# Reading a minibinder interface with a DUF1259 protein

An arginine stands out from a helix of the target, a DUF1259 domain-containing protein from Bacillales, offering both a positive charge and a long side chain to pack against. Around it lie lysines, a few acidic groups, and nonpolar patches rich in proline and leucine.

The target sequence is: MKIPKSLCDRIAKILGGTGMSNDTCSITIQRNLNATILGKPYDTEHEITIESLDKEGNTLNTGEFTLLQTEVQKFIDAVRKEGFIVSALHNHWLFDKPRLMYLHIESVEPPIEFAKKLRRALNVLK

The 94-residue minibinder starts as: SLVPGIPDGVVKLKEPGVIAIFDEDELEDYIKLTAYVFVANAKDEERLKRVIDEVIRYVRERAKVPEVEVVNIDVDFKDDGYAVITIEFRVKKQ

The two are predicted to dock like this:
Amino acid sequence: MKIPKSLCDRIAKILGGTGMSNDTCSITIQRNLNATILGKPYDTEHEITIESLDKEGNTLNTGEFTLLQTEVQKFIDAVRKEGFIVSALHNHWLFDKPRLMYLHIESVEPPIEFAKKLRRALNVLK
Amino acid sequence: SLVPGIPDGVVKLKEPGVIAIFDEDELEDYIKLTAYVFVANAKDEERLKRVIDEVIRYVRERAKVPEVEVVNIDVDFKDDGYAVITIEFRVKKQ
């Protein structure tokens, strides 16, 4: 089953982001990091996807979080405290300023519970 | 959970092929309790009525609060013959 627009918008509100409901519920959360790549301004955001609602009320929940290098360890601790699986940590860009790190998480759980848990973890970031 | 007796999460209903996802949002003057209800085989109007009635009864029988008000019911028919029913309740803070 697909996540309806009203539920996607509610999840986006819990997370402090903007929802788009097409085939999946996609949520973006803007970060104001004043980043550049090769001297050009670069918008930074977290991206969250919620999809594949099953008959048990669980969804596949995935996220990519744009972090400062100094935020990486505390954000890992926060998402692990909530029980999220960390699936990747890497950079995307060679010539970013400041250094941007990308952390990925995944879970299968009810989407409102996911959103409330993730909001708590996000609160460790400025 | 902010409304005692109501889970903040998923409930399976007695009506087959129906799940409800409850969300509680604490506002200044009341708690907004929302049920997002996913209904298979939603072309049957009597089935939709039974589902709506079951969710309202579930909340009224299980909420350990003196007053629960139904303030909105929205039915959104989807492709593939399912519906999403959004039922909004207002719950007074103690």
């Amino acid at each position: 089953m697909k996540i309806p627009k009203s539920l996607c918008d509610r999840i986006a509100k819990i997370l402090g982001g903007t929802g788009m409901s097409n085939d999946t519920c996609s949520i973006t959360i803007q970060r104001n990091l004043n980043a550049t790549i090769l001297g050009k301004p670069y918008d930074t955001e977290h991206e969250i996807t919620i999809e594949s609602l099953d008959k048990e009320g669980n969804t596949l929940n995935t996220g990519e979080f744009t972090l400062l290098q100094t935020e990486v360890q505390k954000f890992i601790d926060a998402v692990r405290k909530e029980g999220f699986i960390v699936s990747a940590l890497h950079n995307h860009w060679l010539f970013d300023k400041p250094r941007l790190m990308y952390l990925h998480i995944e879970s299968v759980e009810p989407p409102i519970e996911f959103a409330k848990k993730l909001r708590r973890a996000l609160n460790v970031l400025k | 959970s902010l409304v005692p007796g109501i889970p903040d999460g998923v409930v399976k209903l007695k009506e087959p092929g129906v799940i409800a996802i409850f969300d509680e949002d604490e506002l200044e003057d009341y708690i907004k309790l929302t049920a997002y209800v996913f209904v298979a085989n939603a072309k049957d109007e009597e089935r939709l009525k039974r589902v709506i009635d079951e969710v309202i009864r579930y909340v009224r029988e299980r909420a350990k609060v003196p007053e629960v008000e139904v303030v909105n019911i929205d039915v959104d028919f989807k492709d593939d013959g399912y519906a999403v029913i959004t039922i909004e309740f207002r719950v007074k803070k103690q």

All structures and effects here come from a computer model and its assessment of the interface, not from measurement.

The binder meets the target mainly through its strands. Each mutant is built on the working design, meaning the best so far, and compared with it. All changes are in the binder.

## 1. What do K12->N, I19->L and D23->N do together?

Predicted affinity falls sharply. K12 on strand 1 normally forms a salt bridge with target E56, while on strand 2, D23 pairs with target R10 and K116 and I19 only grazes the surface. The mutant cannot be placed reliably. Lost charge pairing is a plausible cause, though no single change can be blamed.

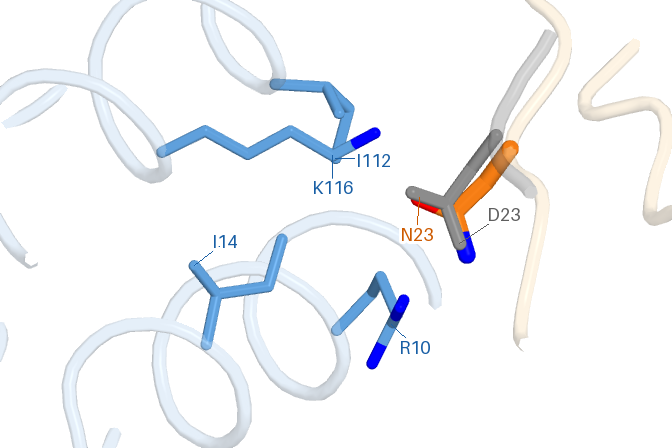
D23->N is shown with the old side chain gray, the new one orange, and target R10, I112 and K116 blue. Each close-up shows one of several predicted models, with close polar atoms joined by dashes; some don't hold up in repeat predictions, and the text doesn't count them.

## 2. How does V10->Y fare?

This change is predicted to be damaging. V10 on strand 1 rests against target G57 and P110, where a compact side chain can approach the backbone closely. Tyrosine may fit that spot poorly, although its modelled position is uncertain.

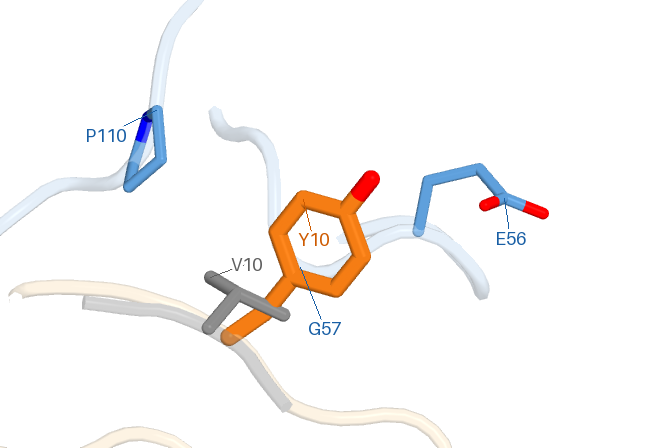
V10->Y appears beside target E56, G57 and P110.

## 3. What happens with D23->Q alone?

Predicted affinity falls steeply. Besides making its salt bridges, D23 lies against target R10 and I112. Glutamine is longer and neutral, and no dependable binding arrangement emerges. Polarity alone seems a poor substitute for a short acid between target R10 and K116.

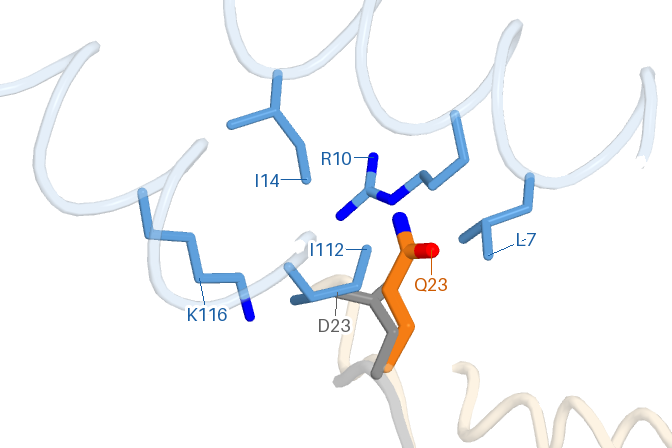
D23->Q is overlaid on the earlier pose, near target R10, I112 and K116.

## 4. What follows from D23->F, Y36->G and F38->Q?

The combination is predicted to be very damaging. On strand 3, Y36 covers target S6 and L7, and F38 sits against target M1, P4 and L53. The mutant gives up both rings along with the charge of D23. Any of these losses could matter, and the modelled complex is too uncertain to show new contacts.

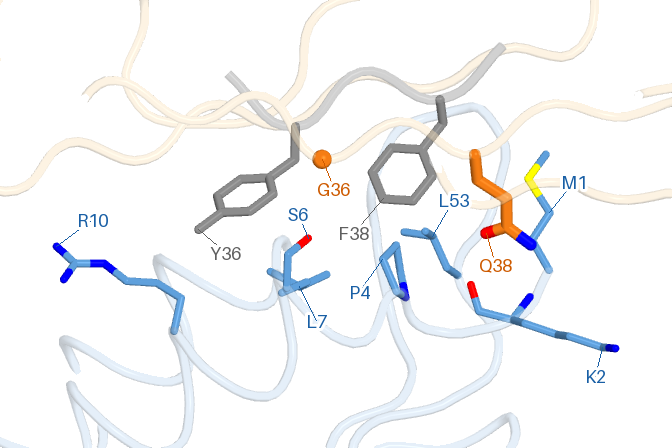
F38->Q and Y36->G face target M1, P4, S6, L7 and L53.

## 5. How do D8->L, I19->V, I21->Q and Y36->F perform?

They bring a large fall in predicted affinity. Leucine cannot keep the salt bridge from loop residue D8 to target K116, and glutamine puts a polar group where I21, on strand 2, touches target P111. Both are reasonable suspects, but the mutant has no trustworthy placement to check them against.

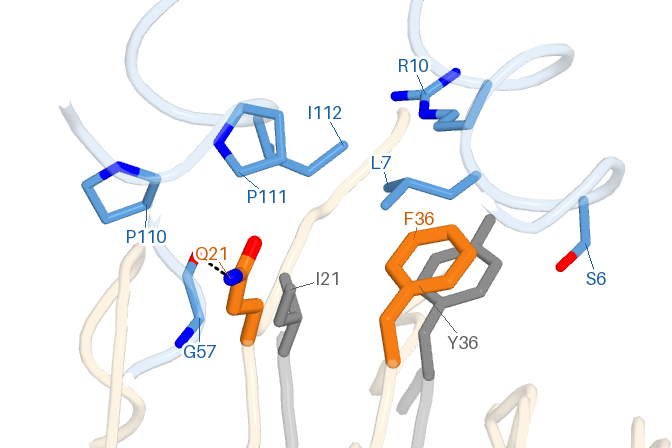
Y36->F and I21->Q are drawn with target S6, L7, R10 and P111.

## 6. What comes of V10->K, I19->Q, I21->W and D25->Q?

Predicted affinity falls far below that of the working design. D25 on strand 2 loses the charge that pairs with target R10, while three aliphatic side chains become charged, polar or much bulkier. These may suit the surface around target G57, P110 and P111 poorly, though the binding geometry is unresolved.

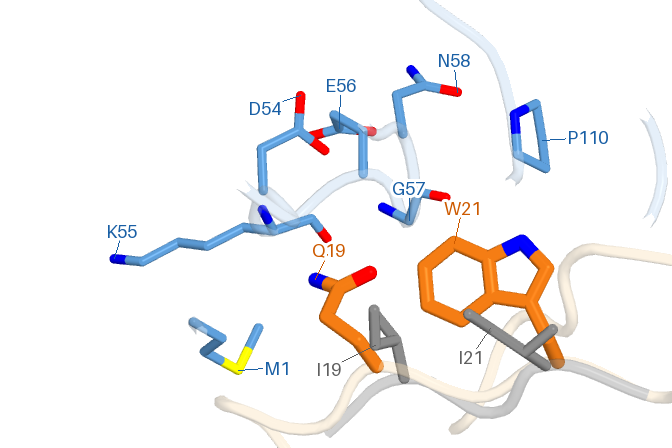
I21->W and I19->Q are superimposed on the earlier pose, beside target K55, G57 and P110.

## 7. What is the effect of D23->I, E24->R, F38->M and Y82->F?

This set is predicted to be severely damaging. E24 on strand 2 ordinarily makes a backbone hydrogen bond with target K116, and Y82 on strand 5 brushes target K2. The new contacts cannot be established. Given mutant 3, losing D23 might suffice, so little can be concluded about the other changes.

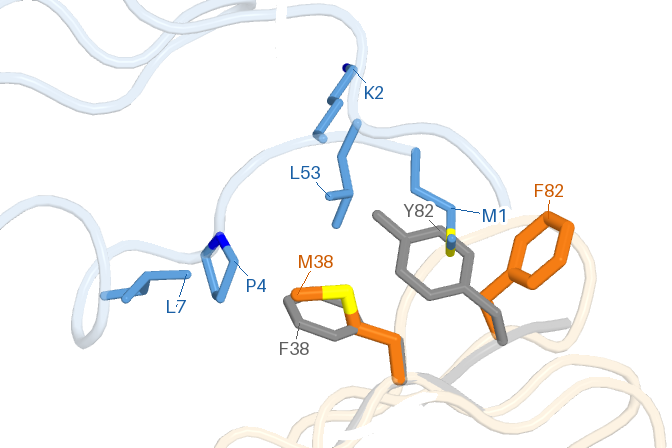
F38->M and Y82->F are laid onto the earlier pose, with target M1, K2, P4 and L53.

## 8. What does A40->E do?

Predicted affinity rises sharply. A40 on strand 3 has no consistent contact with the target, whereas glutamate reaches target K55, lies against it and forms a salt bridge. Added length and a complementary charge probably explain the gain. This mutant becomes the working design.

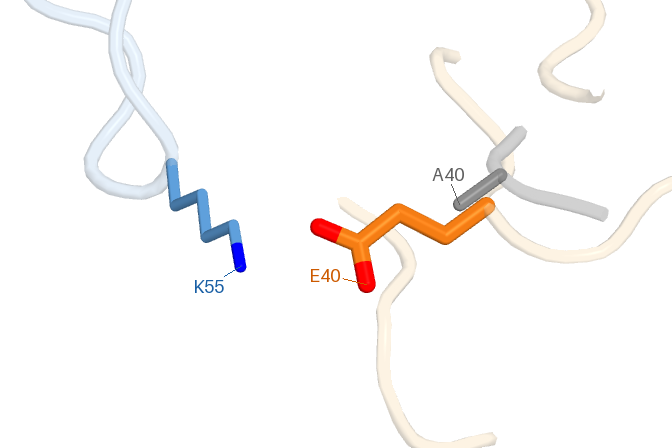
A40->E is shown next to target K55.

## 9. With E40 in place, how do D23->Q, Y82->F and T86->L fare?

Together they are predicted to be highly damaging. On strand 5 of the working design, Y82 leans on target M1 and T86 skims target S6. The mutant has no reliable fit, which echoes mutant 3 and suggests that E40 cannot make up for losing D23.

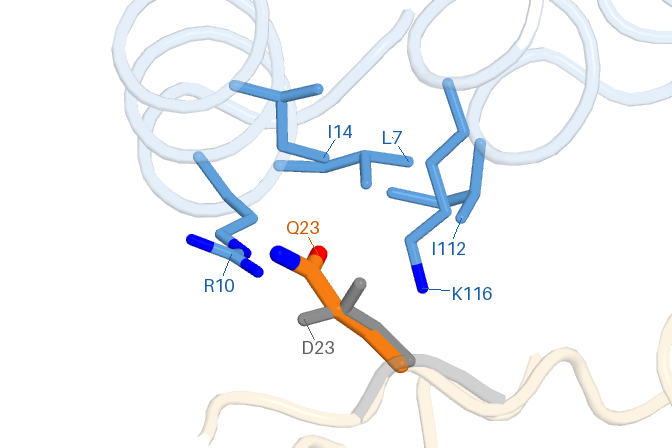
D23->Q is set onto the earlier pose, among target L7, R10, I112 and K116.

## 10. Where do I19->L, I21->V, D25->N and Y82->E lead?

Predicted affinity falls a long way. In the working design, I19 contacts target K55, I21 meets target P111 and I112, and D25 pairs with target R10 and K13. Neutralizing that acid while reshaping several packing residues may weaken both kinds of contact, but the resulting arrangement is unclear.

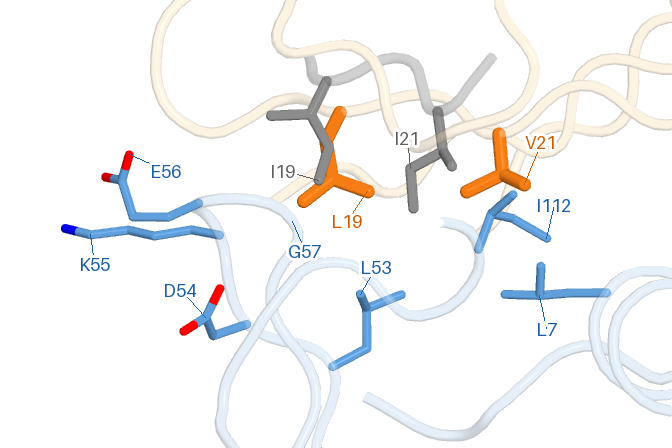
I19->L and I21->V appear with target L53, K55, G57 and I112.

## 11. What happens with V10->T, E24->D and V51->I?

The fall in predicted affinity is large. T10 stays against target G57 and hydrogen bonds to its backbone, but loses the contact with target P110. D24 trades the backbone hydrogen bond with target K116 for one with R10 and gains a salt bridge to K116. Position 51, in helix 1, makes no lasting target contact either way. The lost proline packing may contribute, but the contacts do not fully explain the result.

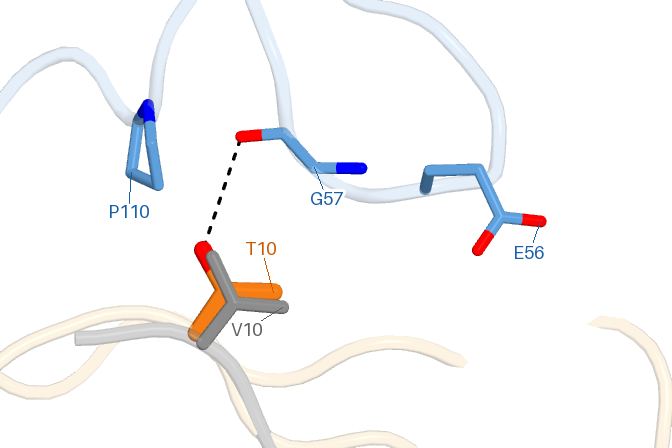
V10->T sits beside target E56, G57 and P110.

## 12. How does the interface respond to F38->R?

Arginine here is predicted to be strongly damaging. Phenylalanine meets a nonpolar patch formed by target M1, P4 and L53. A charged group is probably costly to bury there, although the model offers no firm placement for this mutant.

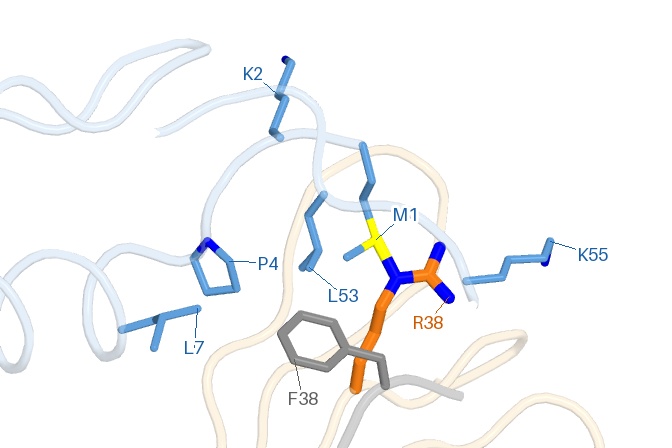
F38->R is drawn among target M1, P4, L53 and K55.

## 13. What do D8->L, K12->G, I21->R and E24->Q produce?

Predicted affinity falls heavily. The changes remove the charges that pair D8 with target K116 and K12 with target E56, and introduce a charge where I21 meets target P111 and I112. Glycine may also loosen strand 1. The complex is poorly defined, and these effects cannot be separated.

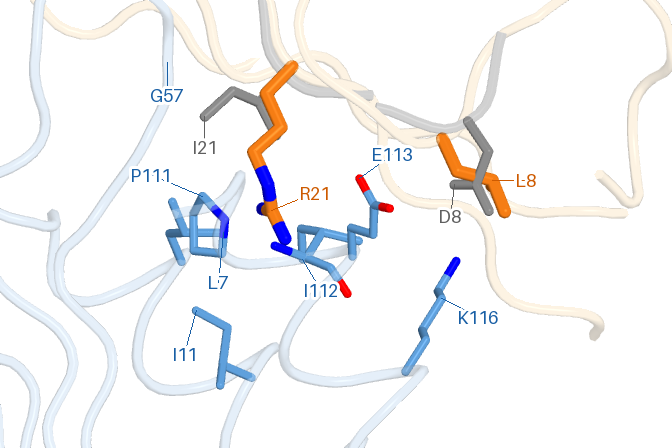
I21->R and D8->L are mapped onto the earlier pose, near target P111, I112 and K116.

## 14. What does V10->K do by itself?

It is predicted to be very damaging. Lysine keeps valine's contacts with target G57 and P110, and adds packing and a hydrogen bond to the backbone of target E56. These contacts do not account for the loss. One possibility is that confining a long, polar side chain costs more than it returns at a site suited to valine.

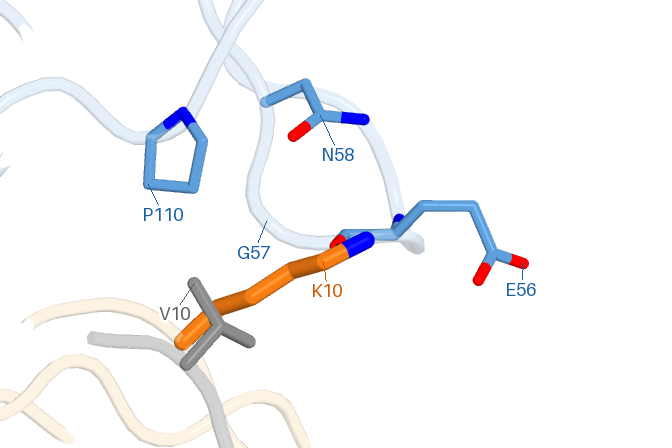
V10->K is pictured with target E56, G57, N58 and P110.

## 15. How does F38->D compare?

Predicted affinity falls markedly. Aspartate lacks the broad surface that F38 presents to target M1, P4 and L53, and no convincing complex results. Since both charges fare badly here, the patch appears to prefer a nonpolar partner.

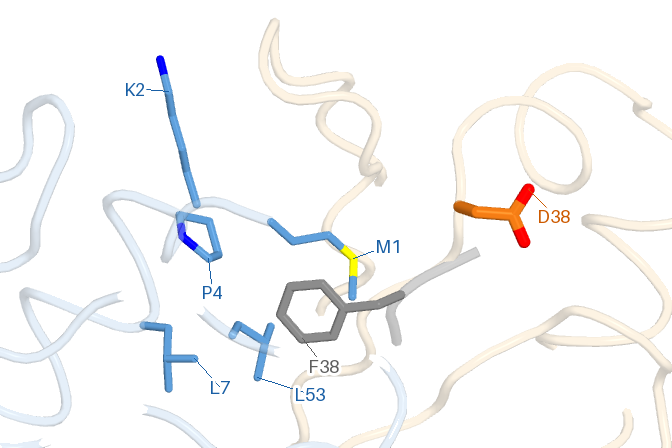
D38 from the F38->D change is overlaid on the earlier pose, facing target M1, P4 and L53.

## 16. What results from E15->D, P16->D, Y36->F and P66->D?

This combination is predicted to be damaging. F36 retains the contacts with target S6 and L7 and adds one with R10, while the three loop positions make no regular target contact before or after. The contacts leave the decline unexplained. Replacing two prolines might make the binder's loops less rigid.

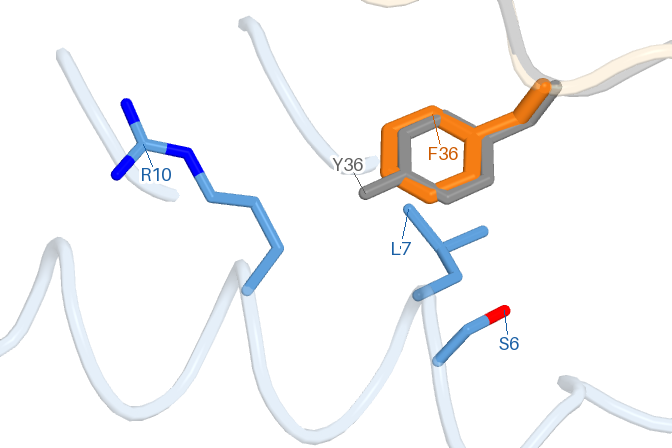
Y36->F is shown against target S6, L7 and R10.

## 17. How do D25->E, Y36->F, F38->M and E67->R work together?

Predicted affinity rises. E25 keeps the salt bridge to target R10 but not K13, and F36 adds packing against target R10. M38 holds target M1 and P4, while target L53 now meets binder I19 instead. Loop position 67 has no steady partner on the target, and E40 loses its salt bridge to target K55.

With such mixed shifts, no single change earns the credit, although each interface change preserves acidic or hydrophobic character. All four pass into the working design.

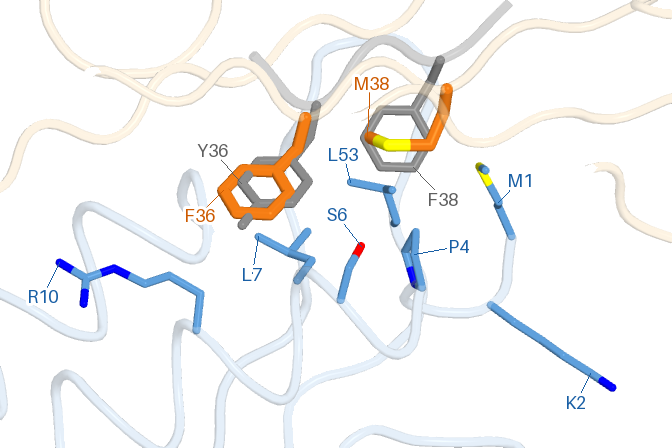
F38->M and Y36->F appear with target M1, P4, S6, L7, R10 and L53.

## 18. What follows from F36->Y, M38->F and V84->S?

The set is predicted to be advantageous, and it is carried forward. Y36 keeps target S6 and L7 but releases R10, and F38 regains target L53. On strand 5, S84 only grazes target P4, where valine sat closely, and D76 on strand 4 now meets that proline.

Elsewhere, E40 recovers its packing and salt bridge with target K55, while I19 leaves target L53, I21 leaves target I112, and E24 loses its backbone bond to target K116. Serine may let the sheet settle differently, but its effect is not isolated from the two reversions.

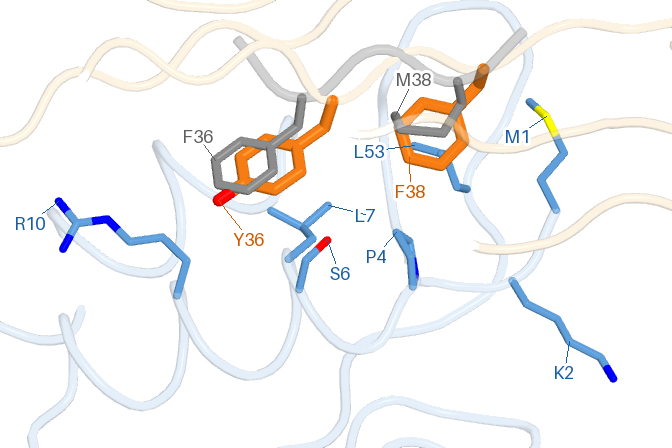
M38->F and F36->Y are drawn beside target M1, P4, S6, L7 and L53.

## What the target wants from a binder

Mutant 18 is the best overall, with a confidently modelled interface and far higher predicted affinity than the start. It carries D25->E, A40->E, E67->R and V84->S.

Its sequence is: SLVPGIPDGVVKLKEPGVIAIFDEEELEDYIKLTAYVFVENAKDEERLKRVIDEVIRYVRERAKVPRVEVVNIDVDFKDDGYASITIEFRVKKQ

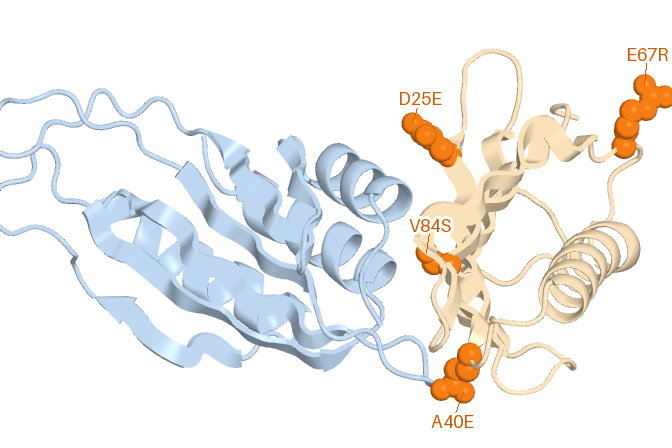
The whole final complex shows the target in pale blue and the binder in pale orange, with side chains that differ from the start as orange spheres.

The predictions favor acids facing the target's basic residues. Single changes give the clearest support to D23, between target R10 and K116, and to E40, which reaches target K55. An acid at binder position 25 pairs with target R10 and K13, and binder K12 complements target E56, although these two positions are altered only alongside others.

The nonpolar patches appear to want matching shapes: compact V10 against target G57 and P110, I21 against target P111, an aromatic ring at position 36 over target S6 and L7, and F38 against target M1, P4 and L53. Phenylalanine at 36 and methionine at 38 also occur in an improved mutant. Binder I19, D76, Y82 and T86 complete the final interface, with their individual contributions untested.

The predictions argue against neutralizing D23, putting either charge at position 38, or replacing V10 with a bulky or charged residue. They favor preserving these contacts while extending a complementary charge toward a target side chain that is still unpaired.